# Tuning a minibinder against a Cd(II)/Pb(II)-responsive regulator

Target sequence: MKIGELSEKLGITVEAIRYYEKEGLLCAPDRTASNYRVYGEHHLEDLAFVVFCRNIDISLDEIRSLLKLKHSPSESCEPINDAIDNKLTEIDKRLSQLQALKSELQRLRSKCLGHSTIGECEIIKASLTI

Starting binder: SRTRELARRLLKYVKQLPDEERDKLYDVIADKVYDEGKVSERNLERALRRAQEYKANPNISAEELADELVRILESQ

Modelled complex:
């Protein structure tokens, strides 16, 4: 398939495809007699994996390591499982922090019940507590 | 960058072309803009302006437009 079709199938830009190849995340495509890029099924599969990892915030360096593992099917899946487990732990921590922040904002909002002035604002008064 | 912004805008017009002309231009843009970085901002602006004019008044074939855009993108 040509670069435009690959871009459309994966919902990424032509620029991103060229970037990922330069970063070693996608092997070089074959060329036609007219010197146009031709991508095969393994390019689509590897690039789909890259897009998936990027969507869940895995770094390019981690993706590069995981791709090497993906191309070695007899190797253990534990590095992939470890990367996912580490990301899940990070997400759980972020969720806890966001839940705590949401609770604090709800508490502050409950202190101001309408057309109060700044001098009457319980939110301002609450900011004075350490 | 300005060059990447101009290329993104040009690609919106290129996407609307017939498959053969579109794919030719995608590959040329990949070579000249993203891989080599040799296309000037001036030439990208010229290509973009020409594509905009074609959309407003398609007075030539899509093949003729694609050939013209390739010449602009390959020029110094």

The target is a Cd(II)/Pb(II)-responsive transcriptional regulator from Burkholderiales, possibly just one domain of it. The site combines helical residues (I3, G4, E5, V14, E15, R18, K22), strand residues (R31, N35, Y36, R37) and K2 in a loop.

The 76-residue binder meets this surface mostly with helix 2. Its D23, D27, D31 and D35 line up along a largely basic stretch of the target, while its Y26 and Y34 lie against the target's V14. From helix 1, binder R4 pairs with target E15.

All structures here are computed, and each substitution's effect is inferred from how favorable the predicted interface looks, with nothing measured. Each variant is built on the best design so far and compared with it.

## 1. Y26W

Y26W is predicted to be very harmful. The binder's tyrosine rests against target G4 and V14, whereas the tryptophan variant has no reliable binding pose. Glycine lets a ring come very close to the target's backbone, and the larger indole may not fit that space. Y26 stays.

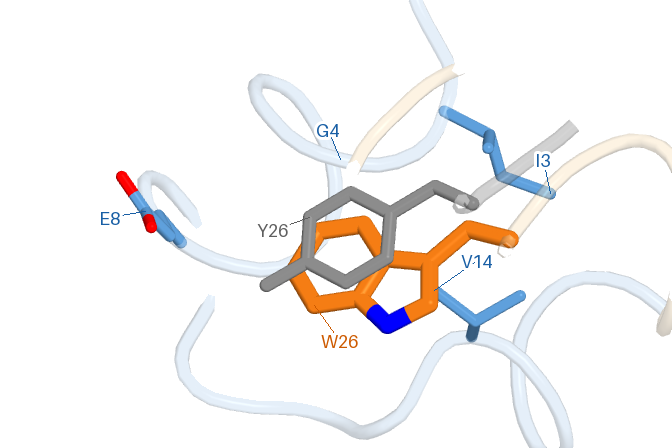
Y26W beside target I3, G4, E8 and V14, with the old side chain in gray, the new one in orange and target residues in blue. Throughout, dashed lines are the polar contacts of just the one model drawn; the text goes by what most predictions agree on, which may be fewer bonds.

## 2. N59S

With N59S, predicted binding is essentially unchanged. This binder loop position makes no lasting contact with the target as either asparagine or serine, and the substitution is not kept.

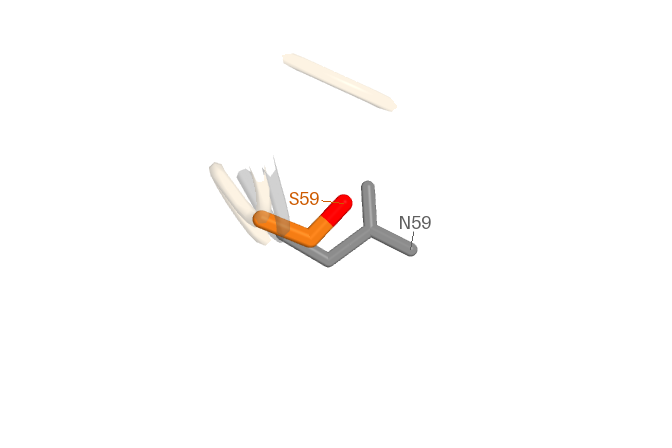
N59S, with no target residue near enough to draw.

## 3. D23E

D23E is expected to enhance affinity greatly. The binder's aspartate only leans on target K2. Glutamate keeps that contact, adds packing against G4, and hydrogen-bonds to the backbone of G4 and E5.

Those target residues lie at the start of a helix, where exposed backbone NH groups welcome a carboxylate. The extra methylene probably supplies the reach to get there. This becomes the best design so far.

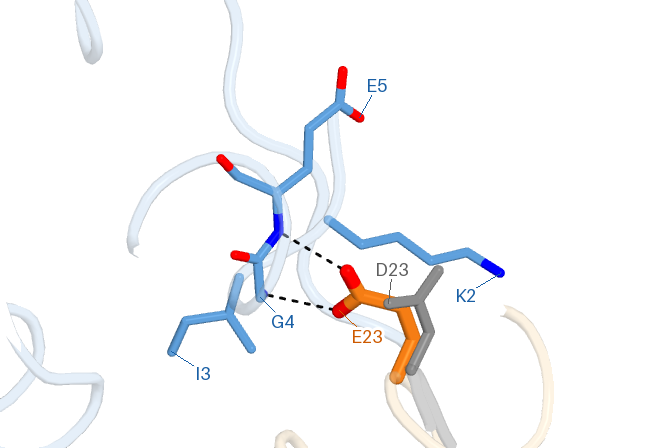
D23E next to target K2, I3, G4 and E5.

## 4. E23D/D35E

E23D/D35E is expected to be a much weaker binder. The variant cannot be placed on the target with confidence. It shortens the side chain that reaches the backbone of target G4 and E5, and lengthens the one that forms salt bridges with target R18 and R37. Either could be responsible, and neither is kept.

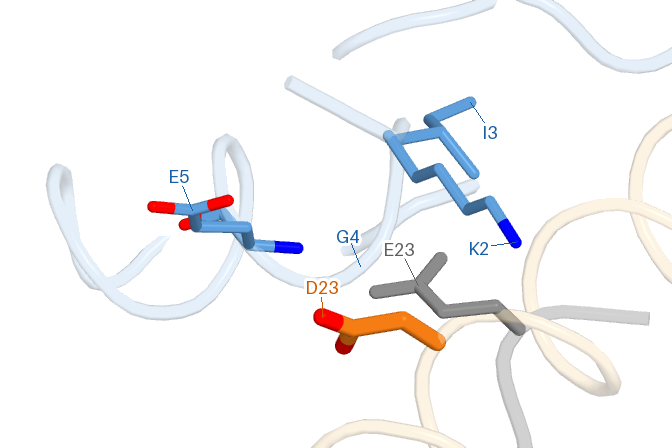
The E23D substitution near target K2, I3, G4 and E5.

## 5. D35E

With D35E alone, the modelled interface deteriorates sharply. Again no dependable pose emerges, so this substitution is damaging even with binder E23 in place. The charge is the same, which points to geometry: aspartate seems to hold its carboxylate at a distance that suits both target R18 and R37. D35 is retained.

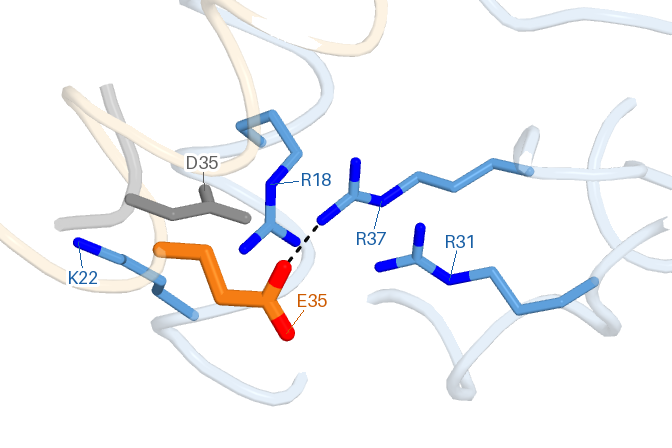
D35E among target R18, K22, R31 and R37.

## 6. D27E/Y34L

Predicted binding is improved by D27E/Y34L. Like the aspartate, binder E27 packs against target Y36, forms a salt bridge with R37 and hydrogen-bonds to the R37 backbone. It gains packing against R37, but gives up the salt bridge to target R31 and the hydrogen bond from its own backbone to R37.

Binder L34 preserves the tyrosine's contacts, lying against target V14, E15 and R18 with a backbone hydrogen bond to K22, so an aromatic ring appears unnecessary there.

Elsewhere, binder R8 gains a salt bridge with target E15 and binder Y26 reaches target I3. Binder K24 leaves target Y36, and binder E23 now sits near the like-charged target E5. The gain cannot be assigned to either substitution alone, and both are carried forward.

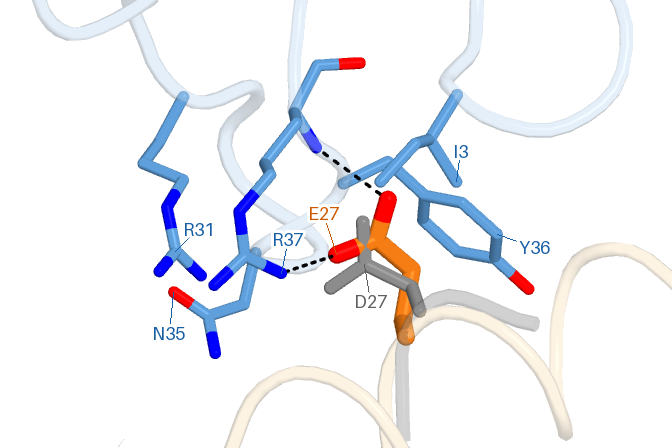
The D27E substitution with target I3, R31, N35, Y36 and R37.

## 7. D35Y

D35Y is expected to reduce affinity severely. The binder loses the carboxylate that pairs with target R18 and R37, and no convincing complex is predicted. Tyrosine can stack on arginine, but here a bulky neutral ring seems a poor replacement for a compact acid. The aspartate remains.

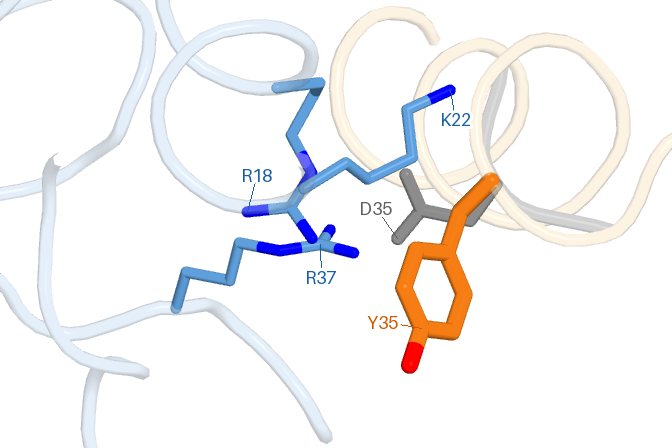
D35Y laid onto the earlier design's pose, near target R18, K22 and R37.

## 8. L11M/N59S

L11M/N59S is predicted to be harmless, though no real help. Binder L11 only grazes target E15, and methionine brushes both V14 and E15. Binder position 59 stays out of contact, while Y26 loses its contact with target I3. Position 11 is probably too peripheral for this exchange to matter, and neither substitution is adopted.

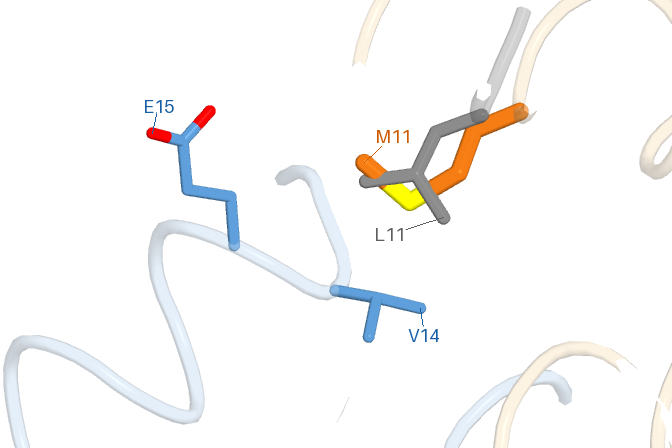
The L11M substitution alongside target V14 and E15.

## 9. E27L/D31Q

For E27L/D31Q, predicted binding is greatly reduced. Binder E27 and D31 both pair with target R37, and D31 also pairs with target R31. With both neutralized, the pose becomes uncertain. Leucine cannot hydrogen-bond through its side chain and glutamine cannot form a salt bridge, so lost charge complementarity is a likely cause, though their separate shares are unknown. Both acids stay.

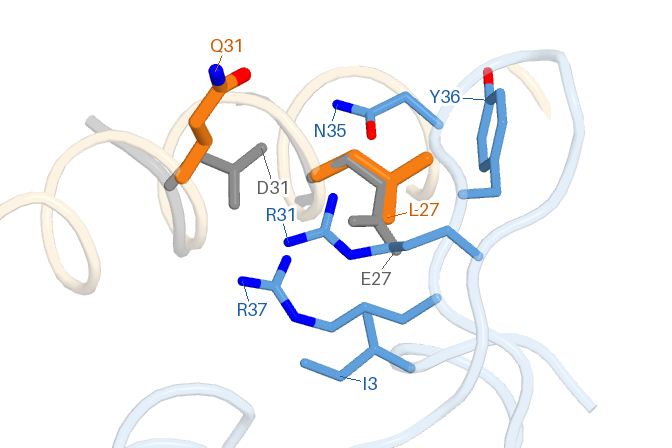
E27L/D31Q laid onto the earlier design's pose, with target I3, R31, N35, Y36 and R37.

## 10. N59S

On the current background, N59S leaves the modelled interface about the same. As before, neither side chain in this binder loop engages the target, and N59 is left in place.

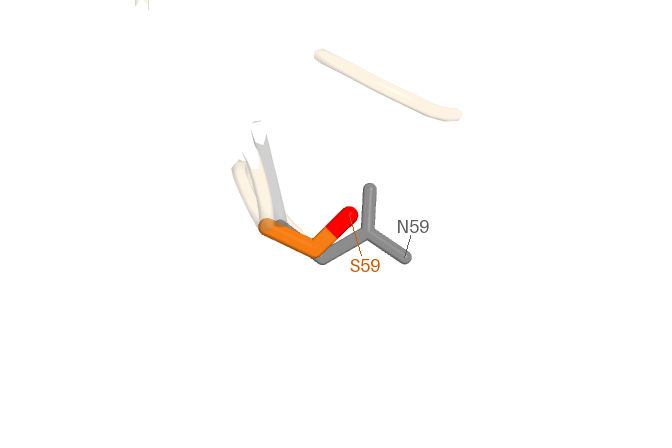
N59S, with no target residue within drawing range.

## 11. E27D/D35N

E27D/D35N is predicted to be strongly harmful. The binder no longer settles into a trustworthy pose. Aspartate at 27 was compatible with docking in earlier designs, so suspicion falls mainly on D35N, although it is not tested alone. Asparagine has nearly the shape of aspartate but lacks the charge to pair with target R18 and R37. The variant is dropped.

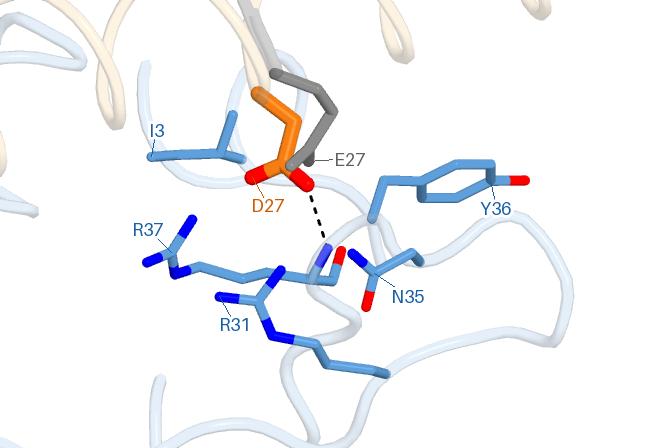
The E27D substitution facing target I3, R31, N35, Y36 and R37.

## 12. R8L/A30V

R8L/A30V is expected to be a weaker binder. Leucine at binder position 8 still touches target E15 but cannot keep the arginine's salt bridge. Valine at 30 contacts target R37 as well as R18, which the alanine already touched. Nearby, binder L34 loses contact with target R18, and binder D35 picks up a salt bridge with target K22.

The missing charge pair could explain the decline, as could a branched side chain nudging the target's arginines. The variant does not separate these, and R8 and A30 are retained.

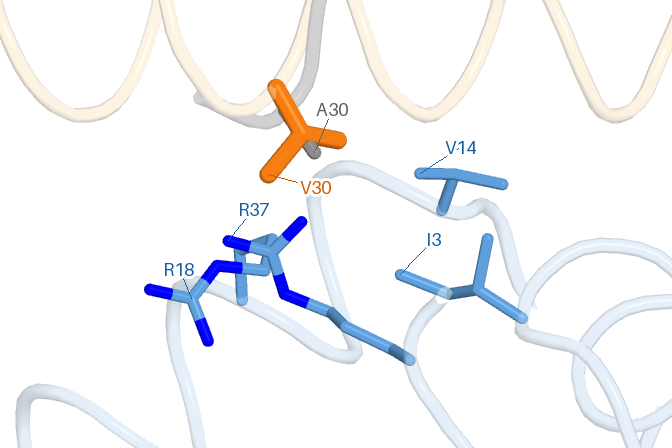
The A30V substitution near target I3, V14, R18 and R37.

## 13. E23D/K38L

Predicted binding is about unchanged with E23D/K38L. Binder D23 gives up the packing on target G4 and the hydrogen bonds to the G4 and E5 backbone. However, it forms a salt bridge with target K2 and is no longer close to the negative charge of E5. Binder loop position 38 has no persistent contact before or after.

This qualifies variant 3. The exchanged contacts may roughly cancel on this background, or K38L may contribute indirectly, so glutamate's advantage seems to depend on context. The best design so far keeps E23 and K38.

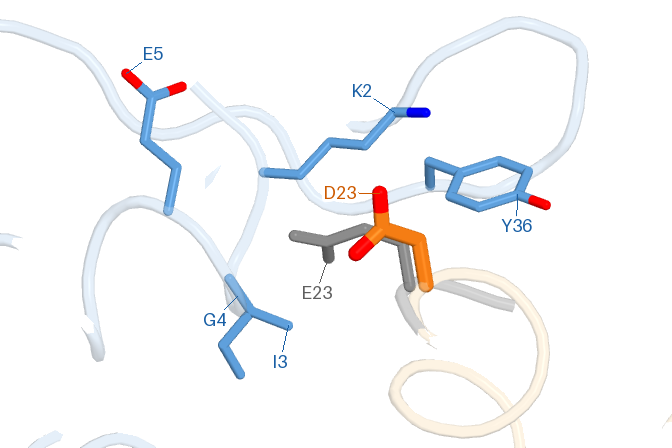
The E23D substitution with target K2, I3, G4, E5 and Y36.

## 14. L10I

L10I is predicted to be harmless and brings no clear gain. Neither leucine nor isoleucine at this position in binder helix 1 holds a contact with the target, and the substitution is not taken up.

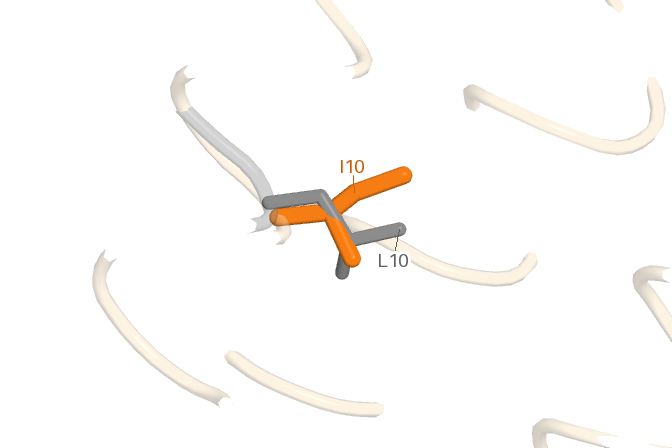
L10I, with no target residue close enough to show.

## 15. Y26R/E27Y

The modelled interface deteriorates drastically with Y26R/E27Y. No well-defined pose is found. Binder Y26 had covered target I3, G4 and V14, and arginine brings a charge to that nonpolar patch. Tyrosine at 27 removes the acid that held both the side chain and backbone of target R37. Either change could plausibly undo the interface, and both are discarded.

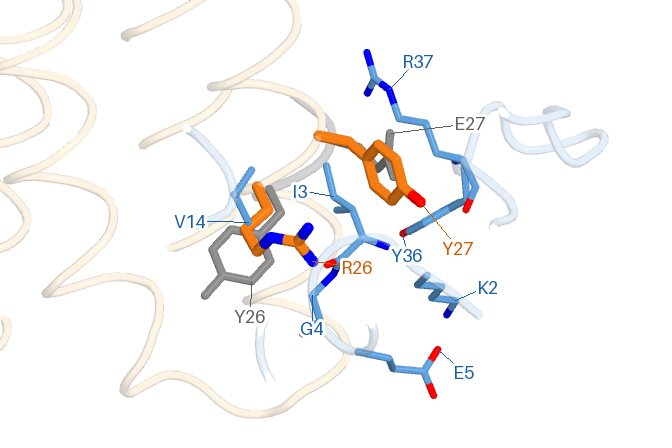
Y26R/E27Y laid onto the earlier design's pose, with target K2, I3, G4, E5, V14, Y36 and R37.

## 16. D35E

On this background, D35E is expected to reduce affinity substantially. This time the complex can be inspected: binder E35 keeps the salt bridge with target R18 but loses the one with R37. Binder L11 gains packing on target V14 and binder E23 moves away from target E5, without making up the difference. This supports the inference that the shorter acid is better placed to serve both arginines, and D35 stays.

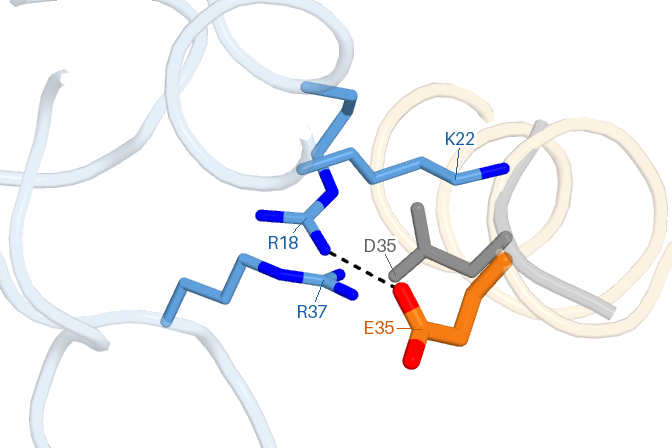
D35E beside target R18, K22 and R37.

## What this target wants from a binder

The best design overall is variant 6, which carries D23E/D27E/Y34L. Its modelled interface is confident, and it is expected to be a much stronger binder than the starting design.

Final binder: SRTRELARRLLKYVKQLPDEEREKLYEVIADKVLDEGKVSERNLERALRRAQEYKANPNISAEELADELVRILESQ

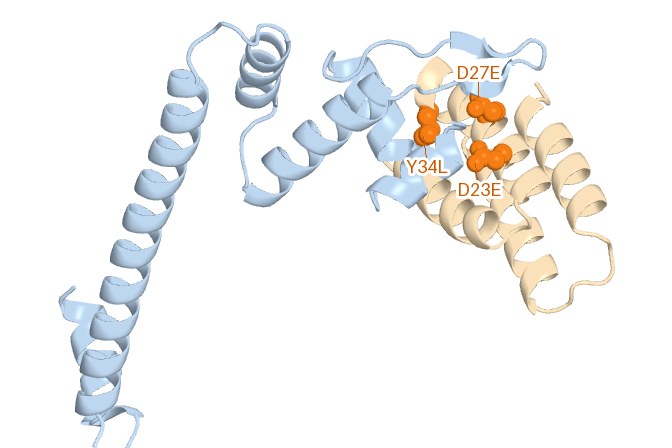
The whole final complex, with the target in pale blue, the binder in pale orange and side chains that differ from the start as orange spheres.

The predictions favor a row of acids along binder helix 2, each of a suitable length. The clearest preference is for aspartate at 35, pairing with target R18 and R37. Acids at binder positions 27 and 31 complete the grip on target R37 and R31, though they were only neutralized alongside other changes. Glutamate at 23 reaches the backbone of target G4 and E5, but aspartate can do about as well in some contexts.

Beside the acids, the favored design has tyrosine at 26 over target I3, G4 and V14, a small alanine at 30 against R18, and leucine at 34 against V14, E15 and R18. Binder R4 and R8 meet target E15, with R8 supplying the salt bridge.

The predictions argue against lengthening or neutralizing binder D35, stripping charge from 27 and 31 together, enlarging Y26 to tryptophan, and the combinations Y26R/E27Y and R8L/A30V. The changes tried at binder positions 10, 11, 38 and 59, which have little or no contact with the target, offer no evident gain.